# Side-chain preferences of a minibinder for a Nocardia editing-domain protein

The target is a threonyl-tRNA synthetase editing domain-containing protein from Nocardia, with the sequence: MRILSSRCRKFVYTVTTPSPAAVDLDPLSIGTVNRFDECLFLMVGAEREDVRLGSRPVKVIRRTMTKTAAQCVVINGFSHLAHPCDRPHAETALDVLQTLTAALQGRGISVHLMPFGWNKRWTAEVLDGEWEQRVDYLTPSPLSSQHAAGPTSPMRHHAPI

The starting design is an 88-residue minibinder: PLNLRPPKSFNGFGYVDELDYIIQRFIALRRQAAAAGIPDAYTAEDLLAALERAGISIDEAIEYLDGDEEDPEFAEAERELRELRRSL

Structure prediction before any mutation:
């Protein structure tokens, strides 16, 4: 999983047009302005082995929220952020994002998942600082995958211990 | 002393959370040690020393691990760090 996080003072988006992978939306929500204050805006690239990450994405996101004093989370699925070799099918990507959203909500976090597969127009006032603009690459540990000979697509190499 | 930090060539742009990476490496080392018949090779004191070298406090590490009952290895690391903190 790859997470591009931006701490926003203000974030505003509208849903515009569907892609082939678009979820069904209420027609009244198309073009409606959505506004968020003091949020952590996440662009999330789901990857094929993200089920193996367990709770790690939730922990990393909570840590970034604490470091930036974010009040809520706004999630946008962005398949092009994922490594091209590890990009899952749209159904798998949606399941990963829905699972992440539910897990964050289960921790008492206010979370908004932006409509999957829809094009968006958005603006953001992004804050500057050590934690306010980050990229996080989350991959399964190579030691947890030891002797997994012949995965159809190896995710990456980790530095040895 | 254990070096559990990501290599600078790997994390030169800050692409990994160092706390998450250190925890993952520690758990992986314990799994290897258990498989090798030496389950006590890596202690909570070793984990704390690695975290402190990365500028991460015991309180930050406990907060990061807190409330994860789904992963028994994270829950164990949290319990051990809480016990170690009580002894400080």

The site combines a basic helical face of the target (Ser55, Arg56, Lys59, Val60, Arg62, Arg63, Lys67) with nearby Arg107 and a strand spanning Arg134 to Leu138. Initially, binder Tyr15 lies along the strand, while binder Asp17, Asp20, Glu60 and Asp68 form salt bridges with the helix.

All structures here are computed, not measured, so every effect on binding is a prediction. Mutations are always in the binder, and each variant is compared with the template, the best design up to that point.

## 1. Positions 20 and 68

Mutating Asp20 to Glu and Asp68 to Glu is expected to hurt greatly. In the template, Asp20 pairs with target Arg56 and touches Val60, while Asp68 engages target Ser55 and Lys59. Both charges survive on longer side chains, yet the variant cannot be placed reliably, leaving no contacts to explain the loss.

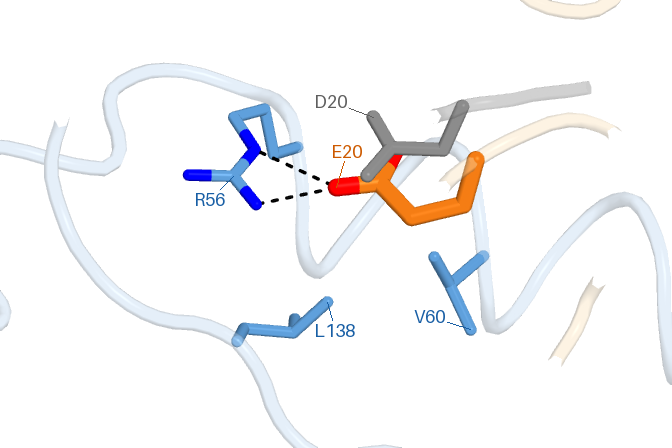
Asp20 to Glu near target Arg56, Val60 and Leu138, with the old side chain gray, the new one orange and target residues blue. Only one of the repeated predictions is pictured each time, with dashes for its possible hydrogen bonds; a bond that most other predictions lack is treated as absent in the text.

## 2. Positions 16, 21 and 74

Together, Val16 to Phe, Tyr21 to Trp and Phe74 to Lys are expected to hurt badly. Phe74 rested against target Arg56 and Lys59; the lysine puts a positive charge beside Arg56, plausibly repelling it. The binder shifts, and Phe16 takes up a contact with target Tyr137 that binder Tyr15 loses. Position 21 has no lasting contact either way.

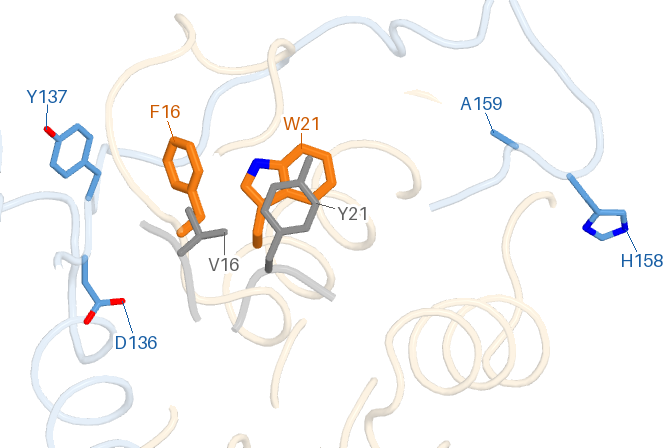
Val16 to Phe and Tyr21 to Trp, with target Asp136, Tyr137, His158 and Ala159.

## 3. Positions 20 and 60

A large penalty is expected from Asp20 to Ser with Glu60 to Arg. No dependable binding position emerges. Serine cannot keep the salt bridge to target Arg56, and arginine reverses a charge that paired with target Arg63 and Lys67, so poorer charge matching is a likely cause.

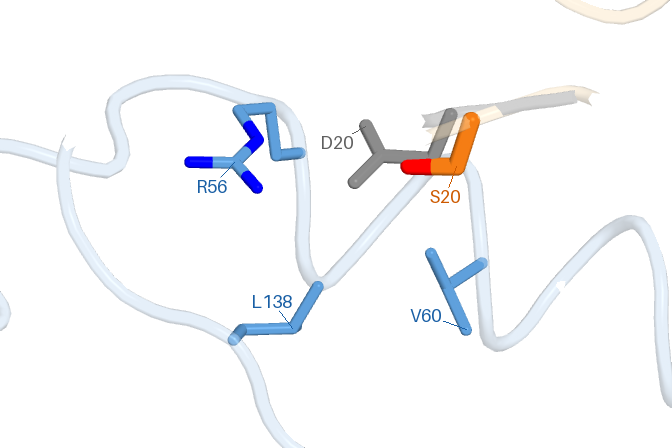
Asp20 to Ser, overlaid on the template's pose, with target Arg56, Val60 and Leu138.

## 4. Positions 20 and 24

Asp20 to Val and Gln24 to Met are expected to hurt severely. Both original residues, in the binder's first helix, meet target Arg56. Their nonpolar replacements offer it no countercharge, which may be why the docking becomes uncertain.

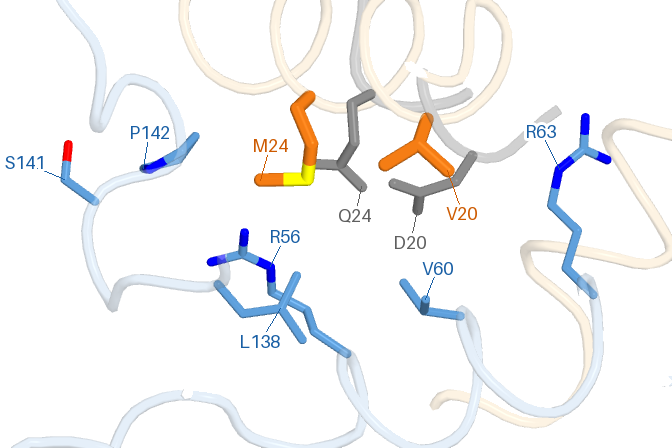
Gln24 to Met and Asp20 to Val, with target Arg56, Val60, Arg63 and Pro142.

## 5. Positions 20 and 25

The variant carrying Asp20 to Tyr and Arg25 to Tyr is expected to fare much worse. Its placement is unresolved. Arg25 only grazed target Pro160 and Ile161, so suspicion falls more on position 20, where a bulky neutral ring replaces the acid facing target Arg56.

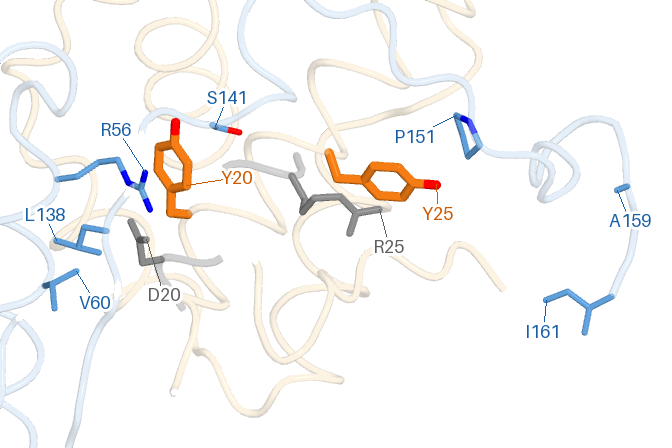
Arg25 to Tyr and Asp20 to Tyr, with target Arg56, Val60, Leu138 and Ile161.

## 6. Positions 53 and 68

Combining Arg53 to Ala with Asp68 to Pro is expected to help, and this variant becomes the template. Loop position 68 gives up target Ser55 and Lys59 and, as the binder shifts, settles against target Arg107; binder Asp17 loses touch with target Val60. Proline may stiffen the loop usefully. Position 53 stays off the interface, though losing its positive charge could suit this basic target. The two effects cannot be separated.

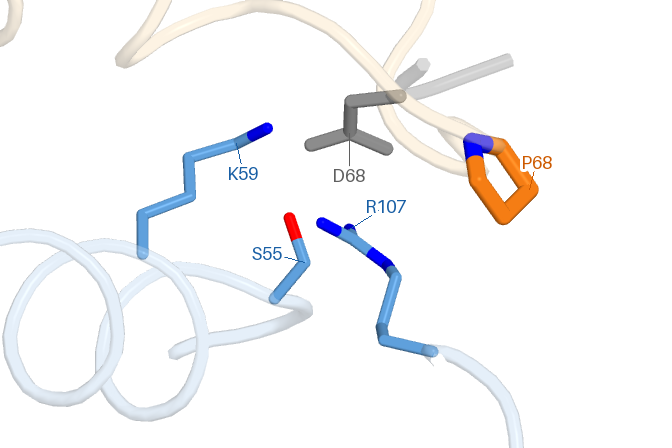
Asp68 to Pro, with target Ser55, Lys59 and Arg107.

## 7. Positions 24, 38 and 74

Gln24 to Ile, Ile38 to Glu and Phe74 to Leu are jointly expected to help, and all three enter the template. Ile24 keeps the contact with target Arg56 and adds Pro142. Leu74 merely brushes target Ser55 and Lys59, so the aromatic ring appears dispensable. Glu38 makes no persistent contact but adds negative charge. The contacts do not reveal which mutation matters.

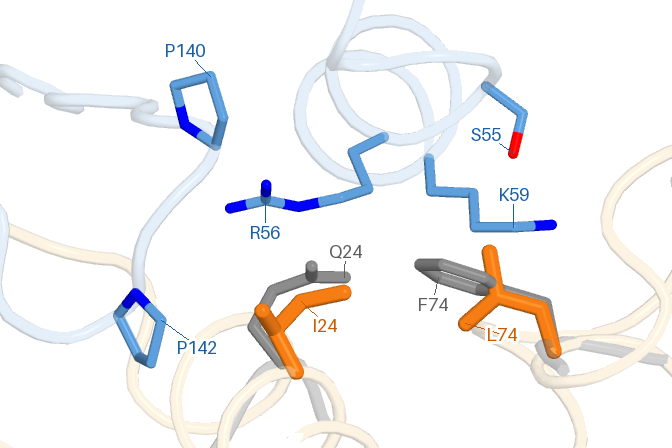
Gln24 to Ile and Phe74 to Leu, with target Ser55, Arg56, Lys59 and Pro142.

## 8. Positions 19 and 24

Changing Leu19 to Val and Ile24 back to Gln is expected to help, giving a new template. The smaller Val19 still lies against target Arg63, and Gln24 keeps target Arg56 while releasing Pro142, so that extra contact seems unnecessary. Binder Asp17 gains a hydrogen bond involving the backbone with target Asp136, perhaps securing its loop against the strand.

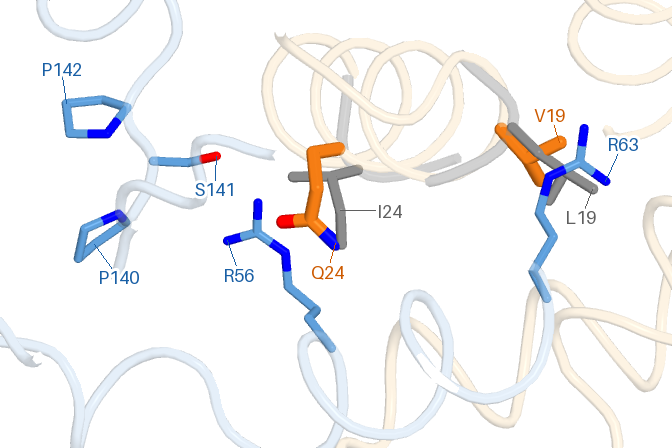
Ile24 to Gln and Leu19 to Val, with target Arg56, Arg63 and Pro142.

## 9. Positions 29 and 60

Leu29 to Phe with Glu60 to Pro is expected to hurt considerably. Position 29 stays clear of the target, but Pro60 forfeits the salt bridges to target Arg63 and Lys67, and binder Tyr64 also loses Arg63. Besides removing the acid, proline may distort the binder's third helix, which carries both residues.

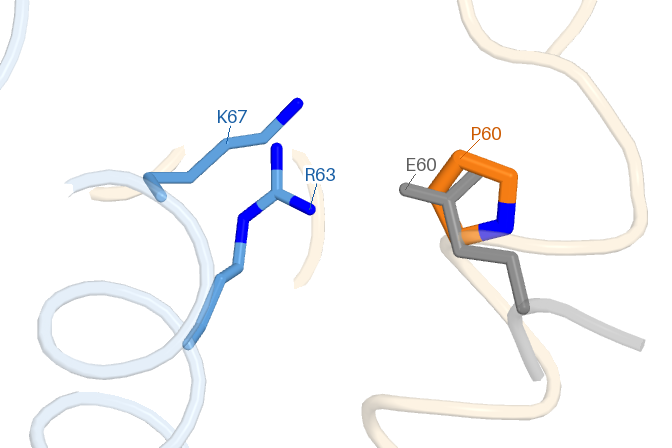
Glu60 to Pro, with target Arg63 and Lys67.

## 10. Positions 65 and 69

A steep decline is expected for Leu65 to Phe and Glu69 to Ser. In the template, Leu65 makes a backbone hydrogen bond to target Lys59, while Glu69 pairs with that lysine and hydrogen-bonds to target Ser55. Only glancing contacts remain, suggesting that Lys59 needs these polar partners. A new salt bridge from binder Asp66 to target Arg62 does not compensate.

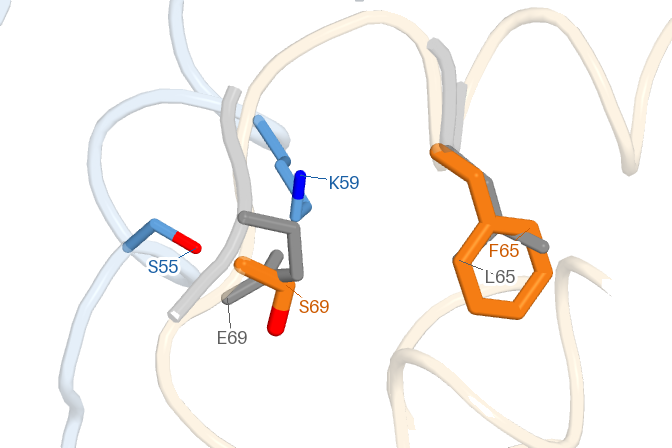
Glu69 to Ser and Leu65 to Phe, with target Ser55 and Lys59.

## 11. Positions 28 and 60

Introducing Ala28 to Tyr and Glu60 to Trp is expected to hurt substantially. Tyr28 reaches target Ser144, and Trp60 lies against target Arg63 and Trp131, but the salt bridges of Glu60 disappear. The binder moves, separating its Asp17, Val19 and Asp20 from target Asp136, Arg63 and Val60, respectively. Added aromatic surface seems a poor exchange for charge pairing here.

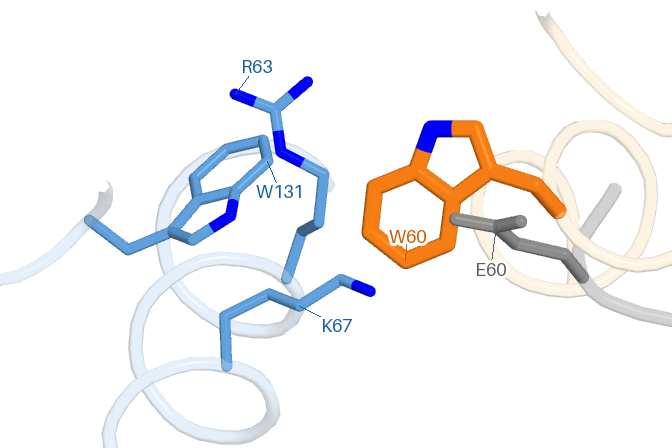
Glu60 to Trp, with target Arg63, Lys67 and Trp131.

## 12. Positions 14, 17 and 20

Gly14 to Asp, Asp17 to Ile and Asp20 to Glu are together expected to hurt. Glu20 preserves the salt bridge to target Arg56 and touches Val60 and Leu138, whereas Ile17 loses the aspartate's links to target Val60, Arg63 and Asp136. The binder's loop also rearranges: Asp14 pairs backbones with target Gln133, while Tyr15 stops doing so with target Tyr137. The loop is thus a likelier source of the penalty than Glu20.

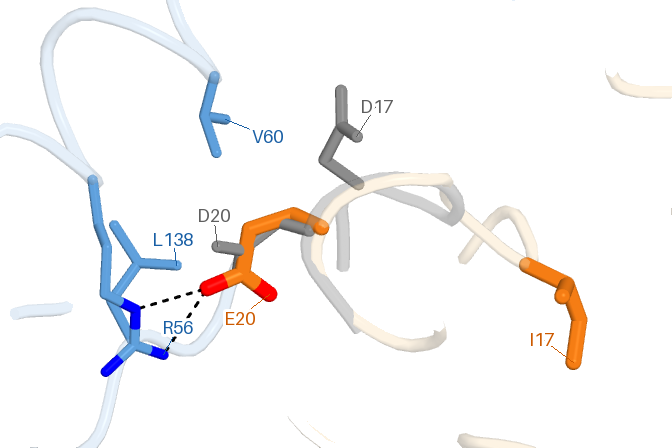
Asp17 to Ile and Asp20 to Glu, with the template overlaid on the new pose, beside target Arg56, Val60 and Leu138.

## 13. Positions 15 and 16

The pair Tyr15 to Leu and Val16 to Lys is expected to hurt markedly. Tyr15 covered target Val135 and Tyr137 and paired with the latter's backbone; leucine only skims Val135. Lys16 loses valine's backbone hydrogen bond to target Arg134, and the binder shifts. Tyrosine and valine both favor extended backbones, which may suit them to lying along a strand.

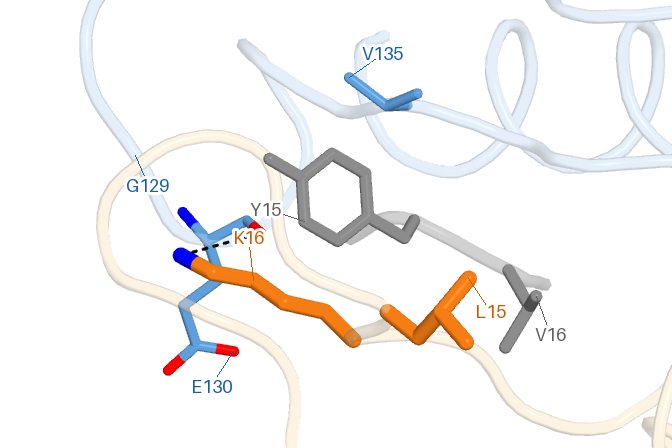
Val16 to Lys and Tyr15 to Leu, with the template overlaid on the new pose, beside target Gly129, Glu130 and Val135.

## 14. Positions 17 and 20

With Asp17 to Ile and Asp20 to Lys, binding is expected to suffer greatly. The model finds no convincing arrangement. The acids serving target Arg63 and Arg56 are both gone, and lysine probably repels the latter. The milder loss when Ile17 accompanied Glu20 fits this reading, although that variant also carried Asp14.

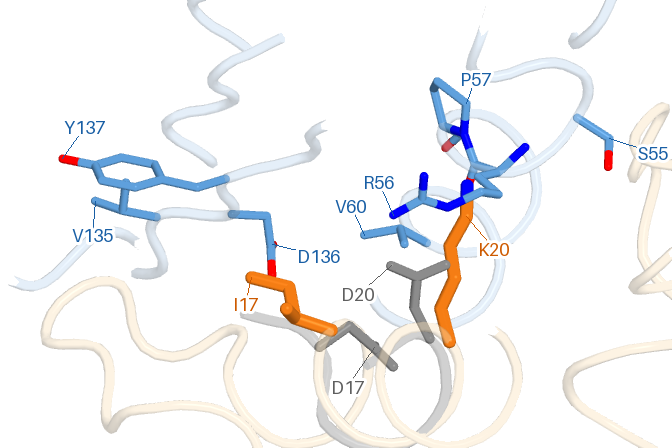
Asp17 to Ile and Asp20 to Lys, overlaid on the template's pose, with target Arg56, Val60, Asp136 and Tyr137.

## 15. Positions 17, 20 and 24

Asp17 to Leu, Asp20 to Trp and Gln24 to Tyr are expected to hurt heavily. The complex is too uncertain to yield contacts. Large neutral groups replace the polar residues facing target Arg56, Val60 and Arg63, presumably crowding the surface while leaving its arginines less well paired.

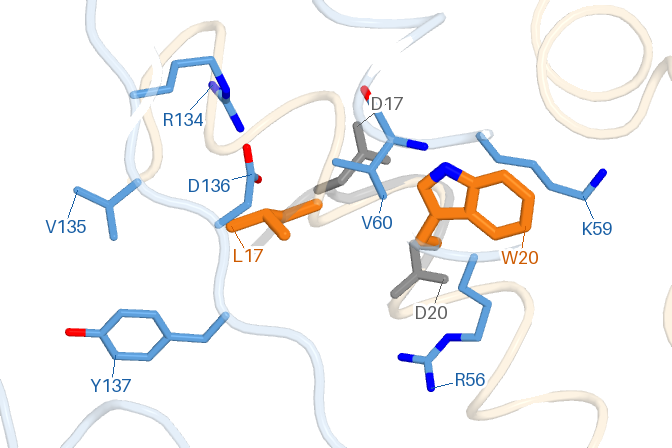
Asp17 to Leu and Asp20 to Trp, overlaid on the template's pose, with target Arg56, Lys59, Val60 and Asp136.

## 16. Positions 17 and 69

Exchanging Asp17 to Glu and Glu69 to Asp is expected to hurt a great deal. Both keep their salt bridges, to target Arg63 and Lys59 respectively. However, the longer Glu17, which now touches target Trp131, brings its charge near target Asp136, and the shifted binder loses the packing of its Pro68 on target Arg107. Side-chain length apparently matters at one or both positions.

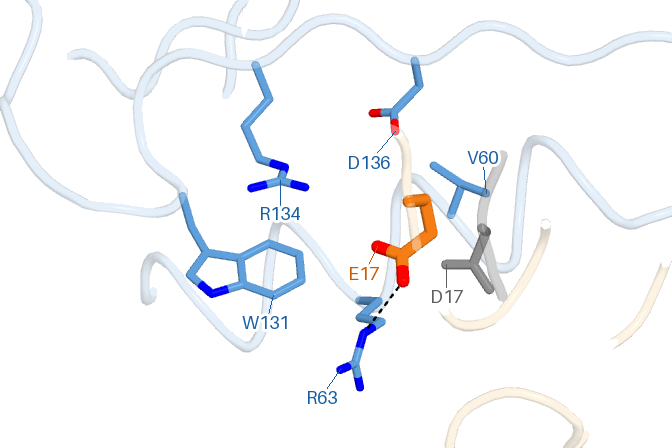
Asp17 to Glu, with target Val60, Arg63, Trp131 and Asp136.

## 17. Positions 64 and 69

The outlook for Tyr64 to Leu with Glu69 to Leu is that they are expected to hurt sharply. No trustworthy complex results. Tyr64 spanned target Lys59, Val60 and Arg63, a surface leucine probably covers less well, and Leu69 cannot supply the polar bonds to target Ser55 and Lys59.

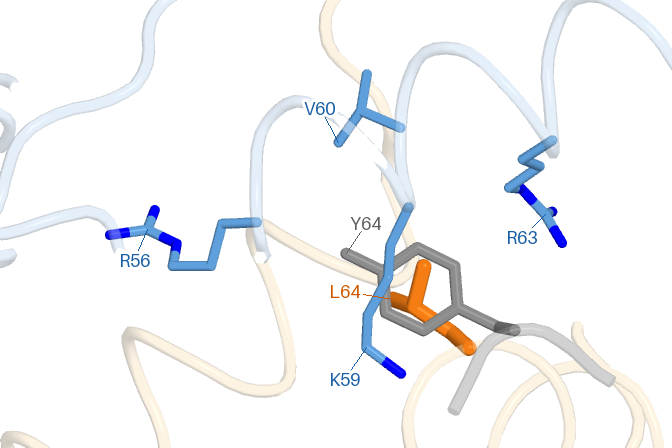
Tyr64 to Leu, with target Arg56, Lys59, Val60 and Arg63.

## 18. Positions 24 and 64

Gln24 to Trp and Tyr64 to Asp are expected to hurt profoundly. The binder's position is again undetermined. Aspartate matches the local charge but lacks a ring to cover target Val60 and the aliphatic stems of Lys59 and Arg63. Tryptophan might also crowd target Arg56.

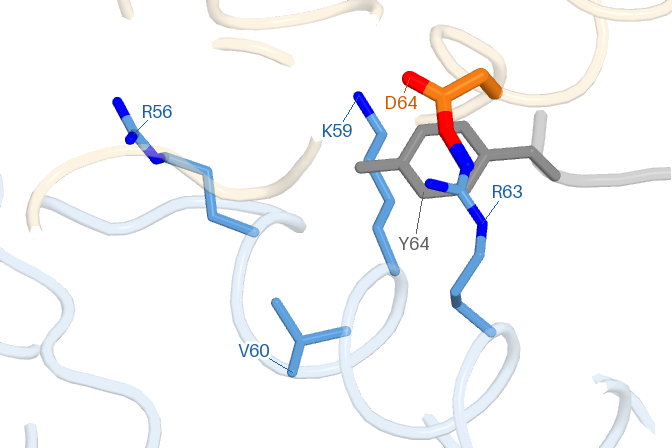
Tyr64 to Asp, with target Arg56, Lys59, Val60 and Arg63.

## The final design and what the target favors

Variant 8 is the best overall, with a confidently modeled interface and far better predicted binding than the start: PLNLRPPKSFNGFGYVDEVDYIIQRFIALRRQAAAAGEPDAYTAEDLLAALEAAGISIDEAIEYLDGPEEDPELAEAERELRELRRSL

It carries Leu19 to Val, Ile38 to Glu, Arg53 to Ala, Asp68 to Pro and Phe74 to Leu.

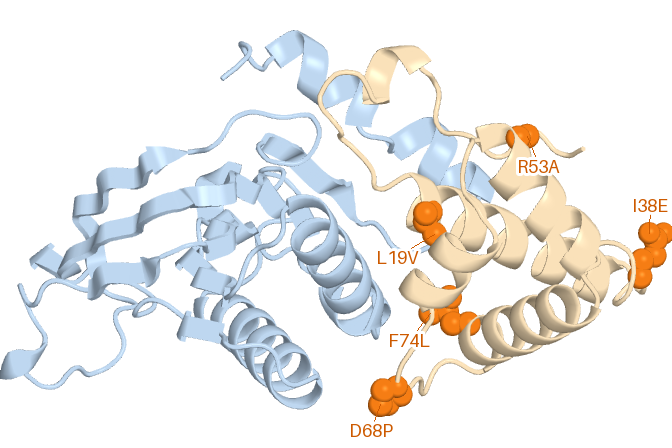
The final complex, with the target pale blue, the binder pale orange and side chains that differ from the start as orange spheres.

Because mutations were always combined, preferences at single positions remain inferences. The predictions favor binder acids matched to the target's basic helix: Asp17 for Arg63, Asp20 for Arg56, Glu60 for Arg63 and Lys67, and Glu69 for Lys59. Among them, binder Tyr64 provides a broad ring over target Lys59, Val60 and Arg63, supported by the modestly sized Val19 and Gln24.

At the edges, the favored binder lays Tyr15 and Val16 along the target strand, makes backbone hydrogen bonds from Leu65 and Asp66 to target Lys59 and Arg62, and sets Pro68 against target Arg107.

The predictions disfavor positive charges facing the basic helix, neutral replacements for those four acids, and loss of either interface tyrosine. Even swapping one acid for another is risky, since charge appears most useful when delivered at the right distance.